# Reading a nanobody interface through its side chains

The target is a cytoplasmic protein from Phycisphaerae bacterium.

Target sequence: MSDSEQPKLELEYPCQWEYRVIGGDEAAMRAAIEEVMEGRSHEVMAGGASAGGKWLTLIVTLEVVDEEERLALYEGLRNHEAIKIVL

Starting nanobody, numbered sequentially along the chain: EVQLVESGGGLVQPGGSLRLSCAASGSVSRVIDMAWYRQAPGKGRELVAGINSDDFKVYADSVKGRFTISRDNAKNTLYLQMNSLRPEDTAVYYCAFLIVLASDGNRFTYWGQGTLVTVSS

The two are predicted to dock like this:
Amino acid sequence: MSDSEQPKLELEYPCQWEYRVIGGDEAAMRAAIEEVMEGRSHEVMAGGASAGGKWLTLIVTLEVVDEEERLALYEGLRNHEAIKIVL
Amino acid sequence: EVQLVESGGGLVQPGGSLRLSCAASGSVSRVIDMAWYRQAPGKGRELVAGINSDDFKVYADSVKGRFTISRDNAKNTLYLQMNSLRPEDTAVYYCAFLIVLASDGNRFTYWGQGTLVTVSS
Repeated sequence: MSDSEQPKLELEYPCQWEYRVIGGDEAAMRAAIEEVMEGRSHEVMAGGASAGGKWLTLIVTLEVVDEEERLALYEGLRNHEAIKIVL
Repeated sequence: EVQLVESGGGLVQPGGSLRLSCAASGSVSRVIDMAWYRQAPGKGRELVAGINSDDFKVYADSVKGRFTISRDNAKNTLYLQMNSLRPEDTAVYYCAFLIVLASDGNRFTYWGQGTLVTVSS
């Protein structure tokens, strides 16, 4: 009966994971993502149909190797000043 | 298990108001960041408003001054007060929460099922 796309309770690693980040300066956000990823292979996509607004969403997708990495990347993104909200 | 339930959508005249709610239930230790997104027919999902754990609030330019995001952390509930509604606001509205699970402290983003808002005469 769950009809939304929910994260699985048990993840099998490695797995593809996505972070949805929200901020007010796309260039600063992209730089922040590069810094947090520390050379990890990843993709960044615009997170919606609208463009040109002050606040925007970027979707960062990469393969994470374990739970420790997945949680550390959440913290890195959230703690960067260019990123105000991480989902 | 965690479930997000939106409510408050419906049909309203231009210029009218609606208040959306989104409540998290289940194995929730805390809710960190939260947002409302919307998706109009044939379009991609767009940010409407967001609020982080420090109570910093963001709004899409198209809704600033008309919509107000707020939350009640004791009830794990997010709200969107929508005033001065326009036909362009017609969409399915989705809430999204970054949730820390009570069971193991892990964190995941959950999305609600969506609630339809139709602004029409």

Every structure and binding effect described here is predicted by computation rather than measured.

## CDR3 and its surroundings

What happens when the binder's CDR3 takes L98V and R107G together?

Result: The variant is expected to be a weaker binder than its parent, the starting design. V98 still rests against the target's Y74 and adds L87. G107 keeps the backbone hydrogen bond to target R70, but gives up arginine's packing on L71 and Y74 and its salt bridge with E75. Uncovering that helix surface is a plausible cost, though the two changes are not separated. Neither is kept.

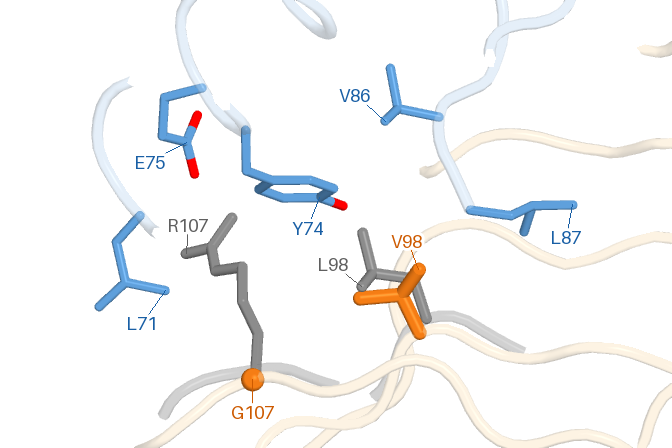
L98V and R107G near target L71, Y74, E75 and L87, with old side chains in gray, new ones in orange and target residues in blue. The close-ups each come from a single predicted structure, whose polar contacts are dashed; the text follows the consensus of the predictions, so the two can differ.

How does the binder fare with G50L in CDR2 and Y110F in CDR3?

Result: It ranks far lower, and the parent stays. G50 only grazes target I85, and Y110 only grazes target L9, yet the variant has no reliable docked model. Leucine may be too large for the space glycine occupies, but the lost tyrosine hydroxyl cannot be ruled out.

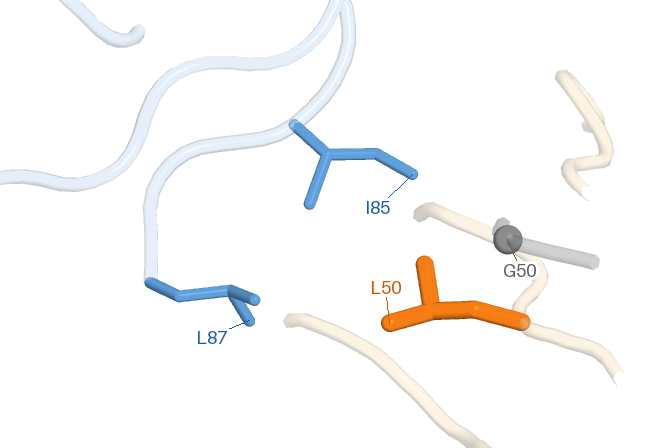
G50L beside target I85 and L87.

And if F108, in CDR3, is changed alone with F108D?

Result: The change is predicted to be strongly deleterious and is dropped. The parent's phenylalanine lies against target L11, W17 and R70, while the variant cannot be placed with confidence. Aspartate might seem a partner for R70, but it probably cannot replace a ring beside leucine and tryptophan, and burying its charge would be costly.

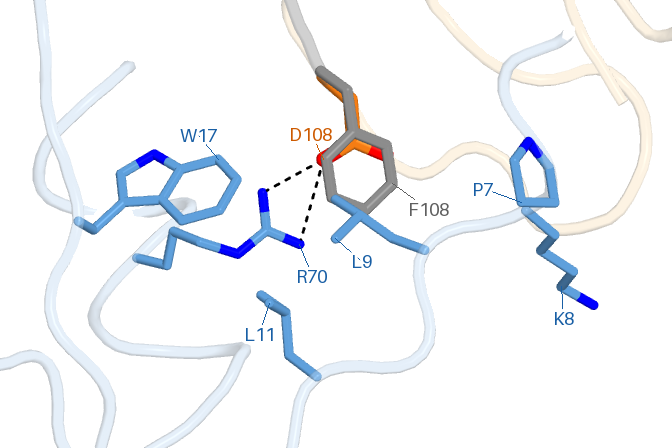
F108D among target L9, L11, W17 and R70.

What about Y110T, a smaller side chain near the end of CDR3?

Result: This variant is predicted to bind more tightly and becomes the parent. Tyrosine only brushes target L9, and threonine makes no lasting contact at all. Elsewhere, the binder's E1 gains a hydrogen bond to target Q6, backbone to backbone, while F108 loses its packing on R70. A small rearrangement may be responsible, since the new side chain offers no direct explanation.

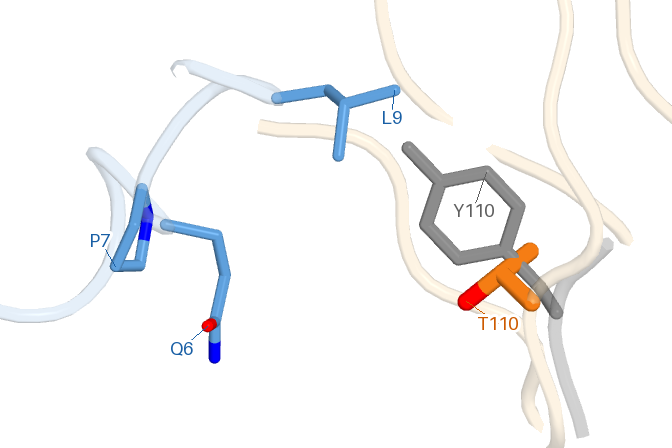
Y110T near target Q6, P7 and L9.

## CDR1 and CDR2

With T110 in place, does V28I in CDR1 make a difference?

Result: It is predicted to be neutral, so V28 stays. Neither side chain holds a contact with the target, which suggests that the extra carbon has nothing to act on. The binder's D33 shows a salt bridge to target R78, as it does in the starting design, and the bond from E1 to Q6 disappears without a net penalty.

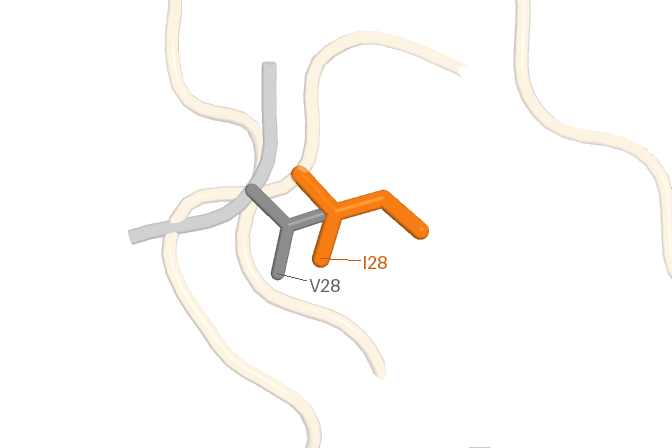
V28I, with no target residue close enough to be drawn.

Further along CDR1, what does D33T do?

Result: The variant is expected to be a much weaker binder and is set aside. Like aspartate, threonine packs on target I85 and hydrogen-bonds to the backbone of V86. It even adds L87, and the binder's L101 picks up L9, though E1 loses its bond. These contacts hardly account for so large a drop. One possibility is the loss of a negative charge within reach of target R78.

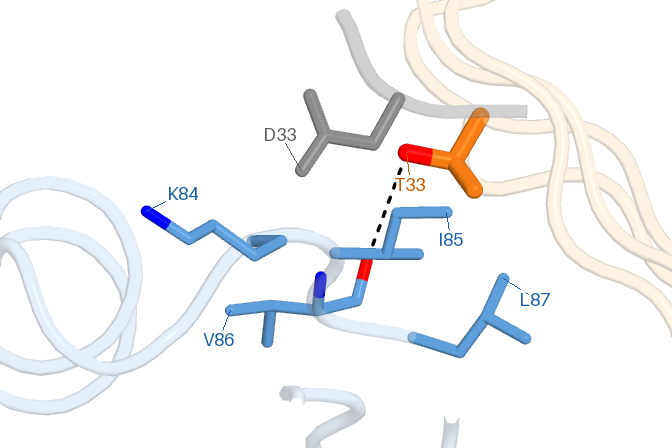
D33T beside target K84, I85, V86 and L87.

How does F56R play out in CDR2?

Result: The predicted binding is far weaker, and F56 is retained. Phenylalanine packs on the target's W55 and K84, a suitable role for a ring between tryptophan and the hydrocarbon stem of lysine. Arginine loses both contacts and brings a positive charge close to K84, so lost packing and repulsion probably act together. The E1 bond is again absent.

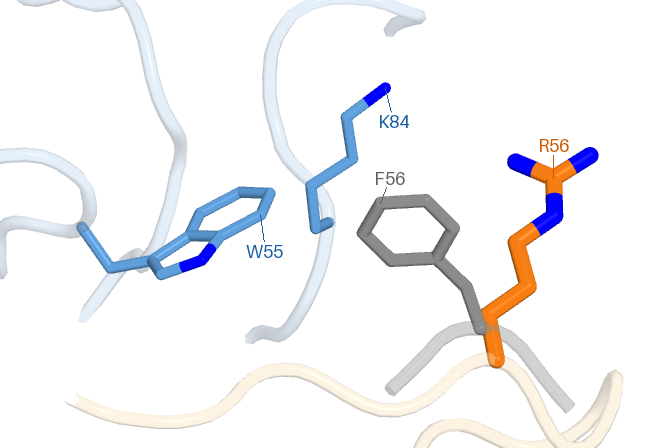
F56R next to target W55 and K84.

## CDR3 and CDR2 across the helix and strands

What follows from N106D, which adds a negative charge to CDR3?

Result: The variant ranks about level with the parent, which is kept. Asparagine hydrogen-bonds to both E67 and R70 on the target helix. Aspartate forms a salt bridge with R70 but sits near the equally negative E67, and attraction and repulsion may roughly cancel. The E1 bond is lost here too.

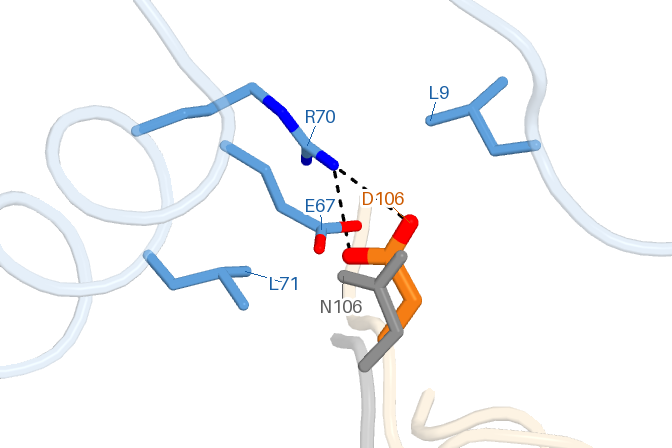
N106D facing target E67 and R70.

Where does G50D in CDR2, paired with T109I in CDR3, leave the binder?

Result: The pair is predicted to be highly deleterious, and neither change goes forward. In the parent, G50 just reaches target I85 and T109 packs on L87. The variant yields no dependable complex. Both replacements of G50 so far accompany this kind of failure, which hints at a lack of room, but each comes with a second change.

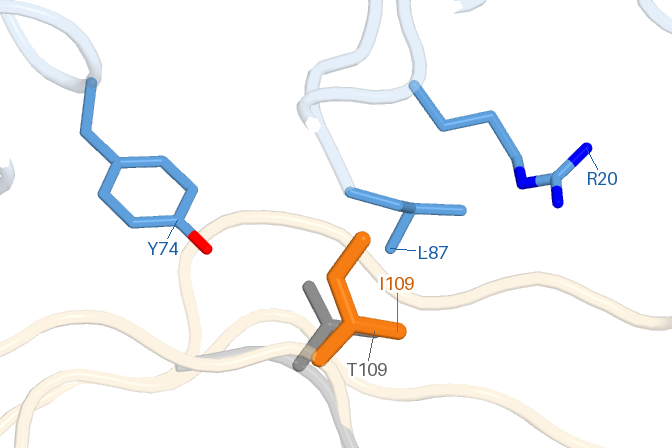
T109I near target R20, Y74 and L87, with the variant laid onto the earlier design's pose.

Returning to binder positions 56 and 106, what do F56L and N106E do together?

Result: This variant is predicted to bind much more weakly and is discarded. L56 keeps contact with target K84 but loses W55. E106 makes the same trade as aspartate, pairing with R70 while approaching E67, and the E1 bond goes as well. Because N106D is neutral and F56R also loses W55, the missing ring is the likelier cause, although the longer glutamate could contribute.

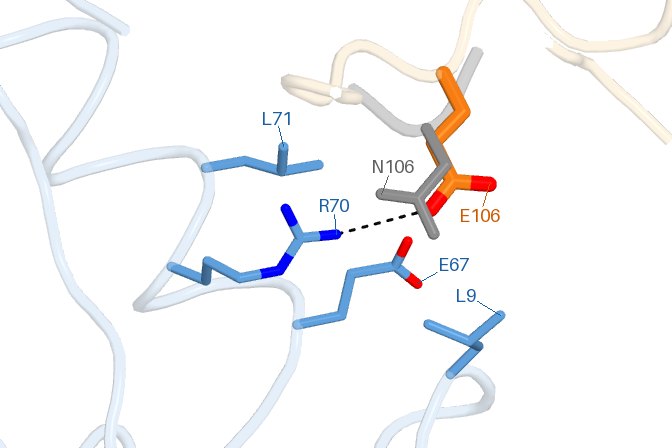
N106E facing target E67 and R70.

## The target strand around I85 and V86

Suppose the binder receives two aromatic rings, through D33F in CDR1 and L98Y in CDR3?

Result: It ranks far below the parent, which stands. D33 normally packs on target I85 and bonds to the V86 backbone, while L98 lies against Y74. With both replaced, no convincing binding arrangement emerges. Phenylalanine cannot make aspartate's side-chain hydrogen bond, and either ring could crowd the interface, so the blame cannot be assigned to one.

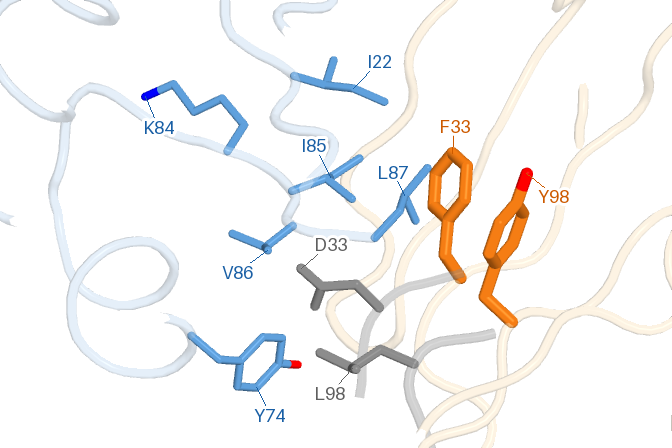
D33F and L98Y near target Y74, I85, V86 and L87.

What if the acid is lengthened by one carbon, with D33E?

Result: The variant is expected to be a weaker binder, so D33 remains. Glutamate keeps the I85 contact and the V86 backbone bond, adds packing on V86 and forms a salt bridge with target R78. Binder L101 gains L9, and E1 loses its bond. The penalty is smaller than with threonine, consistent with the charge being useful, but the contacts do not explain why there is one. The longer chain may fit less comfortably.

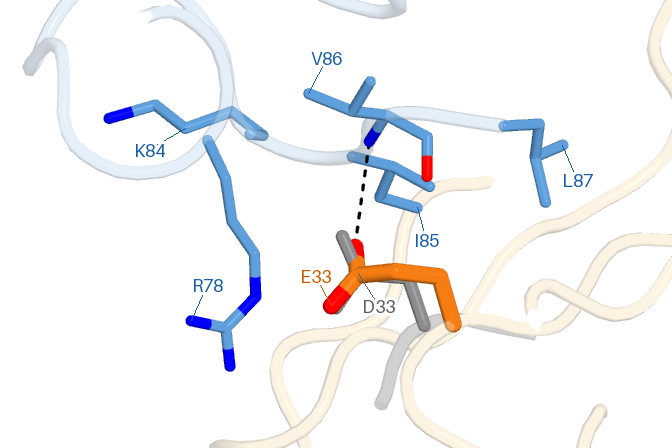
D33E beside target R78, I85 and V86.

And proline at the same position, D33P?

Result: Predicted to be deleterious, this change is also left behind. Proline loses the hydrogen bond to V86 and only skims target Y74, I85, V86 and L87. Binder N52 gains packing on I85, while A96 loses L87 and E1 loses its bond. Even so, proline costs less than threonine, which keeps the V86 bond, so that bond alone cannot explain the preference for aspartate.

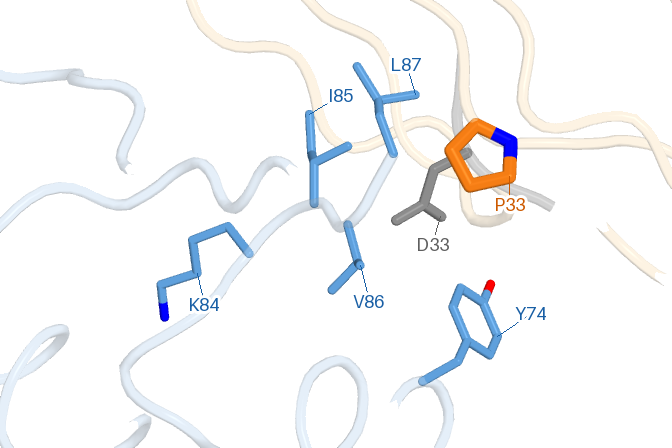
D33P near target Y74, I85, V86 and L87.

## The target helix from E67 to R78

How do I32L in CDR1 and R107I in CDR3 affect the binder?

Result: Together they are predicted to be beneficial, and both enter the new parent. L32 packs on target R78, as isoleucine does. In the outgoing parent, R107 packs on L71 and pairs with E75, but also lies near the positive R78. I107 gives up the salt bridge, removes that repulsion and covers both L71 and Y74, keeping the backbone bond to R70. Binder D33 regains its R78 salt bridge, N106 adds packing on L9, and E1 loses its bond.

Set beside the earlier glycine variant, this suggests that position 107 needs nonpolar bulk more than charge, although neither comparison isolates it.

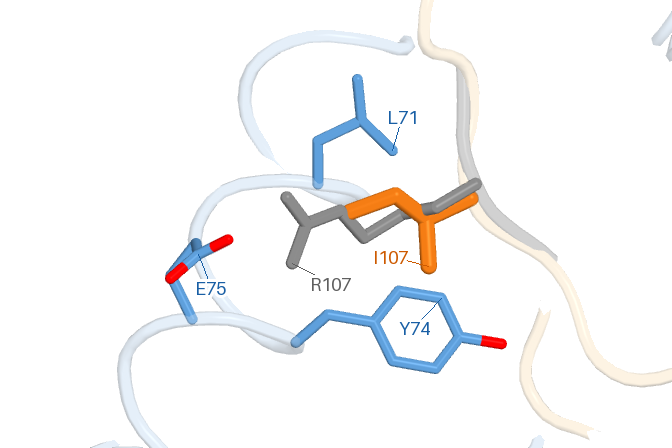
R107I against target L71, Y74 and E75.

From this parent, what comes of two polar changes in CDR1, L32S and A35N?

Result: The variant is predicted to bind far more weakly, and the parent is unchanged. L32 packs on target R78 and A35 lightly touches L87, but the variant has no trustworthy placement. Serine may be too short to cover the arginine's stem, or asparagine too large and polar beside L87.

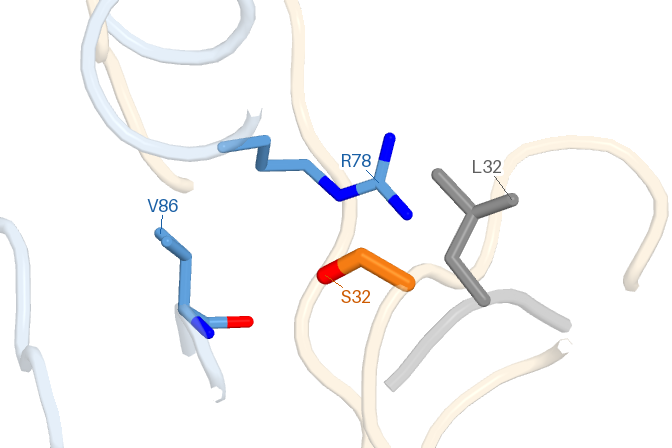
L32S near target R78 and V86, with the variant laid onto the earlier design's pose.

What of the neighboring CDR3 changes F97Y and L98F?

Result: This combination ranks much lower and is not adopted. F97 makes only glancing contact with target L87, and L98 packs on Y74. Once they are replaced, the model no longer settles on a credible complex. As with L98Y, a ring at position 98 may be too bulky, though in both cases another change could be responsible.

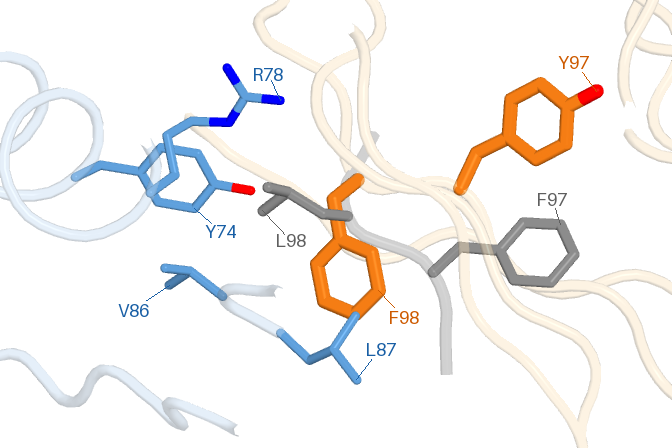
F97Y and L98F near target Y74, R78, V86 and L87.

What happens when CDR3 takes N106T along with T110Y, which restores the starting tyrosine?

Result: The variant is expected to be a stronger binder, and both changes are kept. T106 loses asparagine's packing on target L9 but preserves the hydrogen bonds to E67 and R70, as suits an uncharged hydroxyl between opposite charges. Y110 packs on target Q6, where threonine has no lasting contact, and binder F108 gains packing on L11 and R70. Removing this tyrosine is favorable earlier, so its value may depend on its neighbors, or N106T may supply the gain.

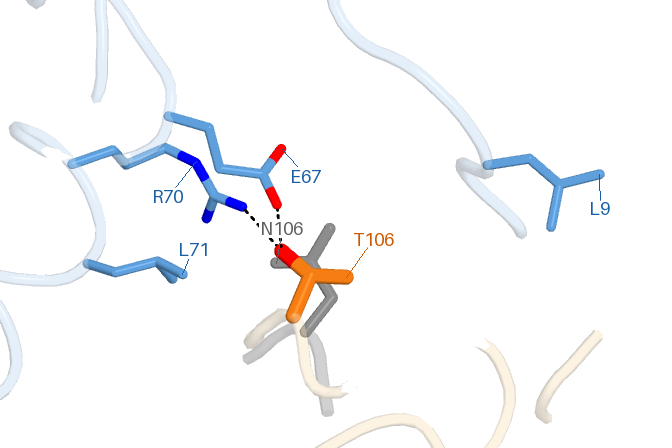
N106T beside target L9, E67, R70 and L71.

## The whole interface

This last variant is the best overall. It carries I32L, N106T and R107I, has a confidently modelled interface and ranks far higher than the starting design.

Final sequence: EVQLVESGGGLVQPGGSLRLSCAASGSVSRVLDMAWYRQAPGKGRELVAGINSDDFKVYADSVKGRFTISRDNAKNTLYLQMNSLRPEDTAVYYCAFLIVLASDGTIFTYWGQGTLVTVSS

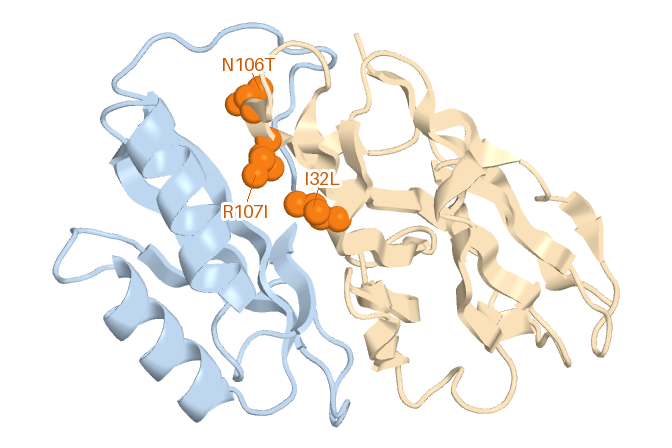
The final complex, with the target in pale blue, the binder in pale orange and the side chains that differ from the start as orange spheres.

What does this target want from a binder? The predictions favor aromatic rings at two binder positions: F108 against target L11, W17 and R70, and F56 against W55 and K84. They also favor aspartate at 33, where it meets I85, the V86 backbone and R78. Even glutamate falls short there.

Along the target helix, the favored design places nonpolar L32 on R78, L98 on Y74 and I107 on L71 and Y74, with small, polar T106 between E67 and R70. Evidence for these choices comes mostly from paired changes. Position 28 tolerates isoleucine, and the better choice at 110 may depend on context.

The predictions argue against replacing D33, putting an acid at 108 or bringing positive charge from 56 toward target K84. More tentatively, they discourage larger residues at 50, rings at 98, glycine at 107 and polar replacements at 32 and 35 together.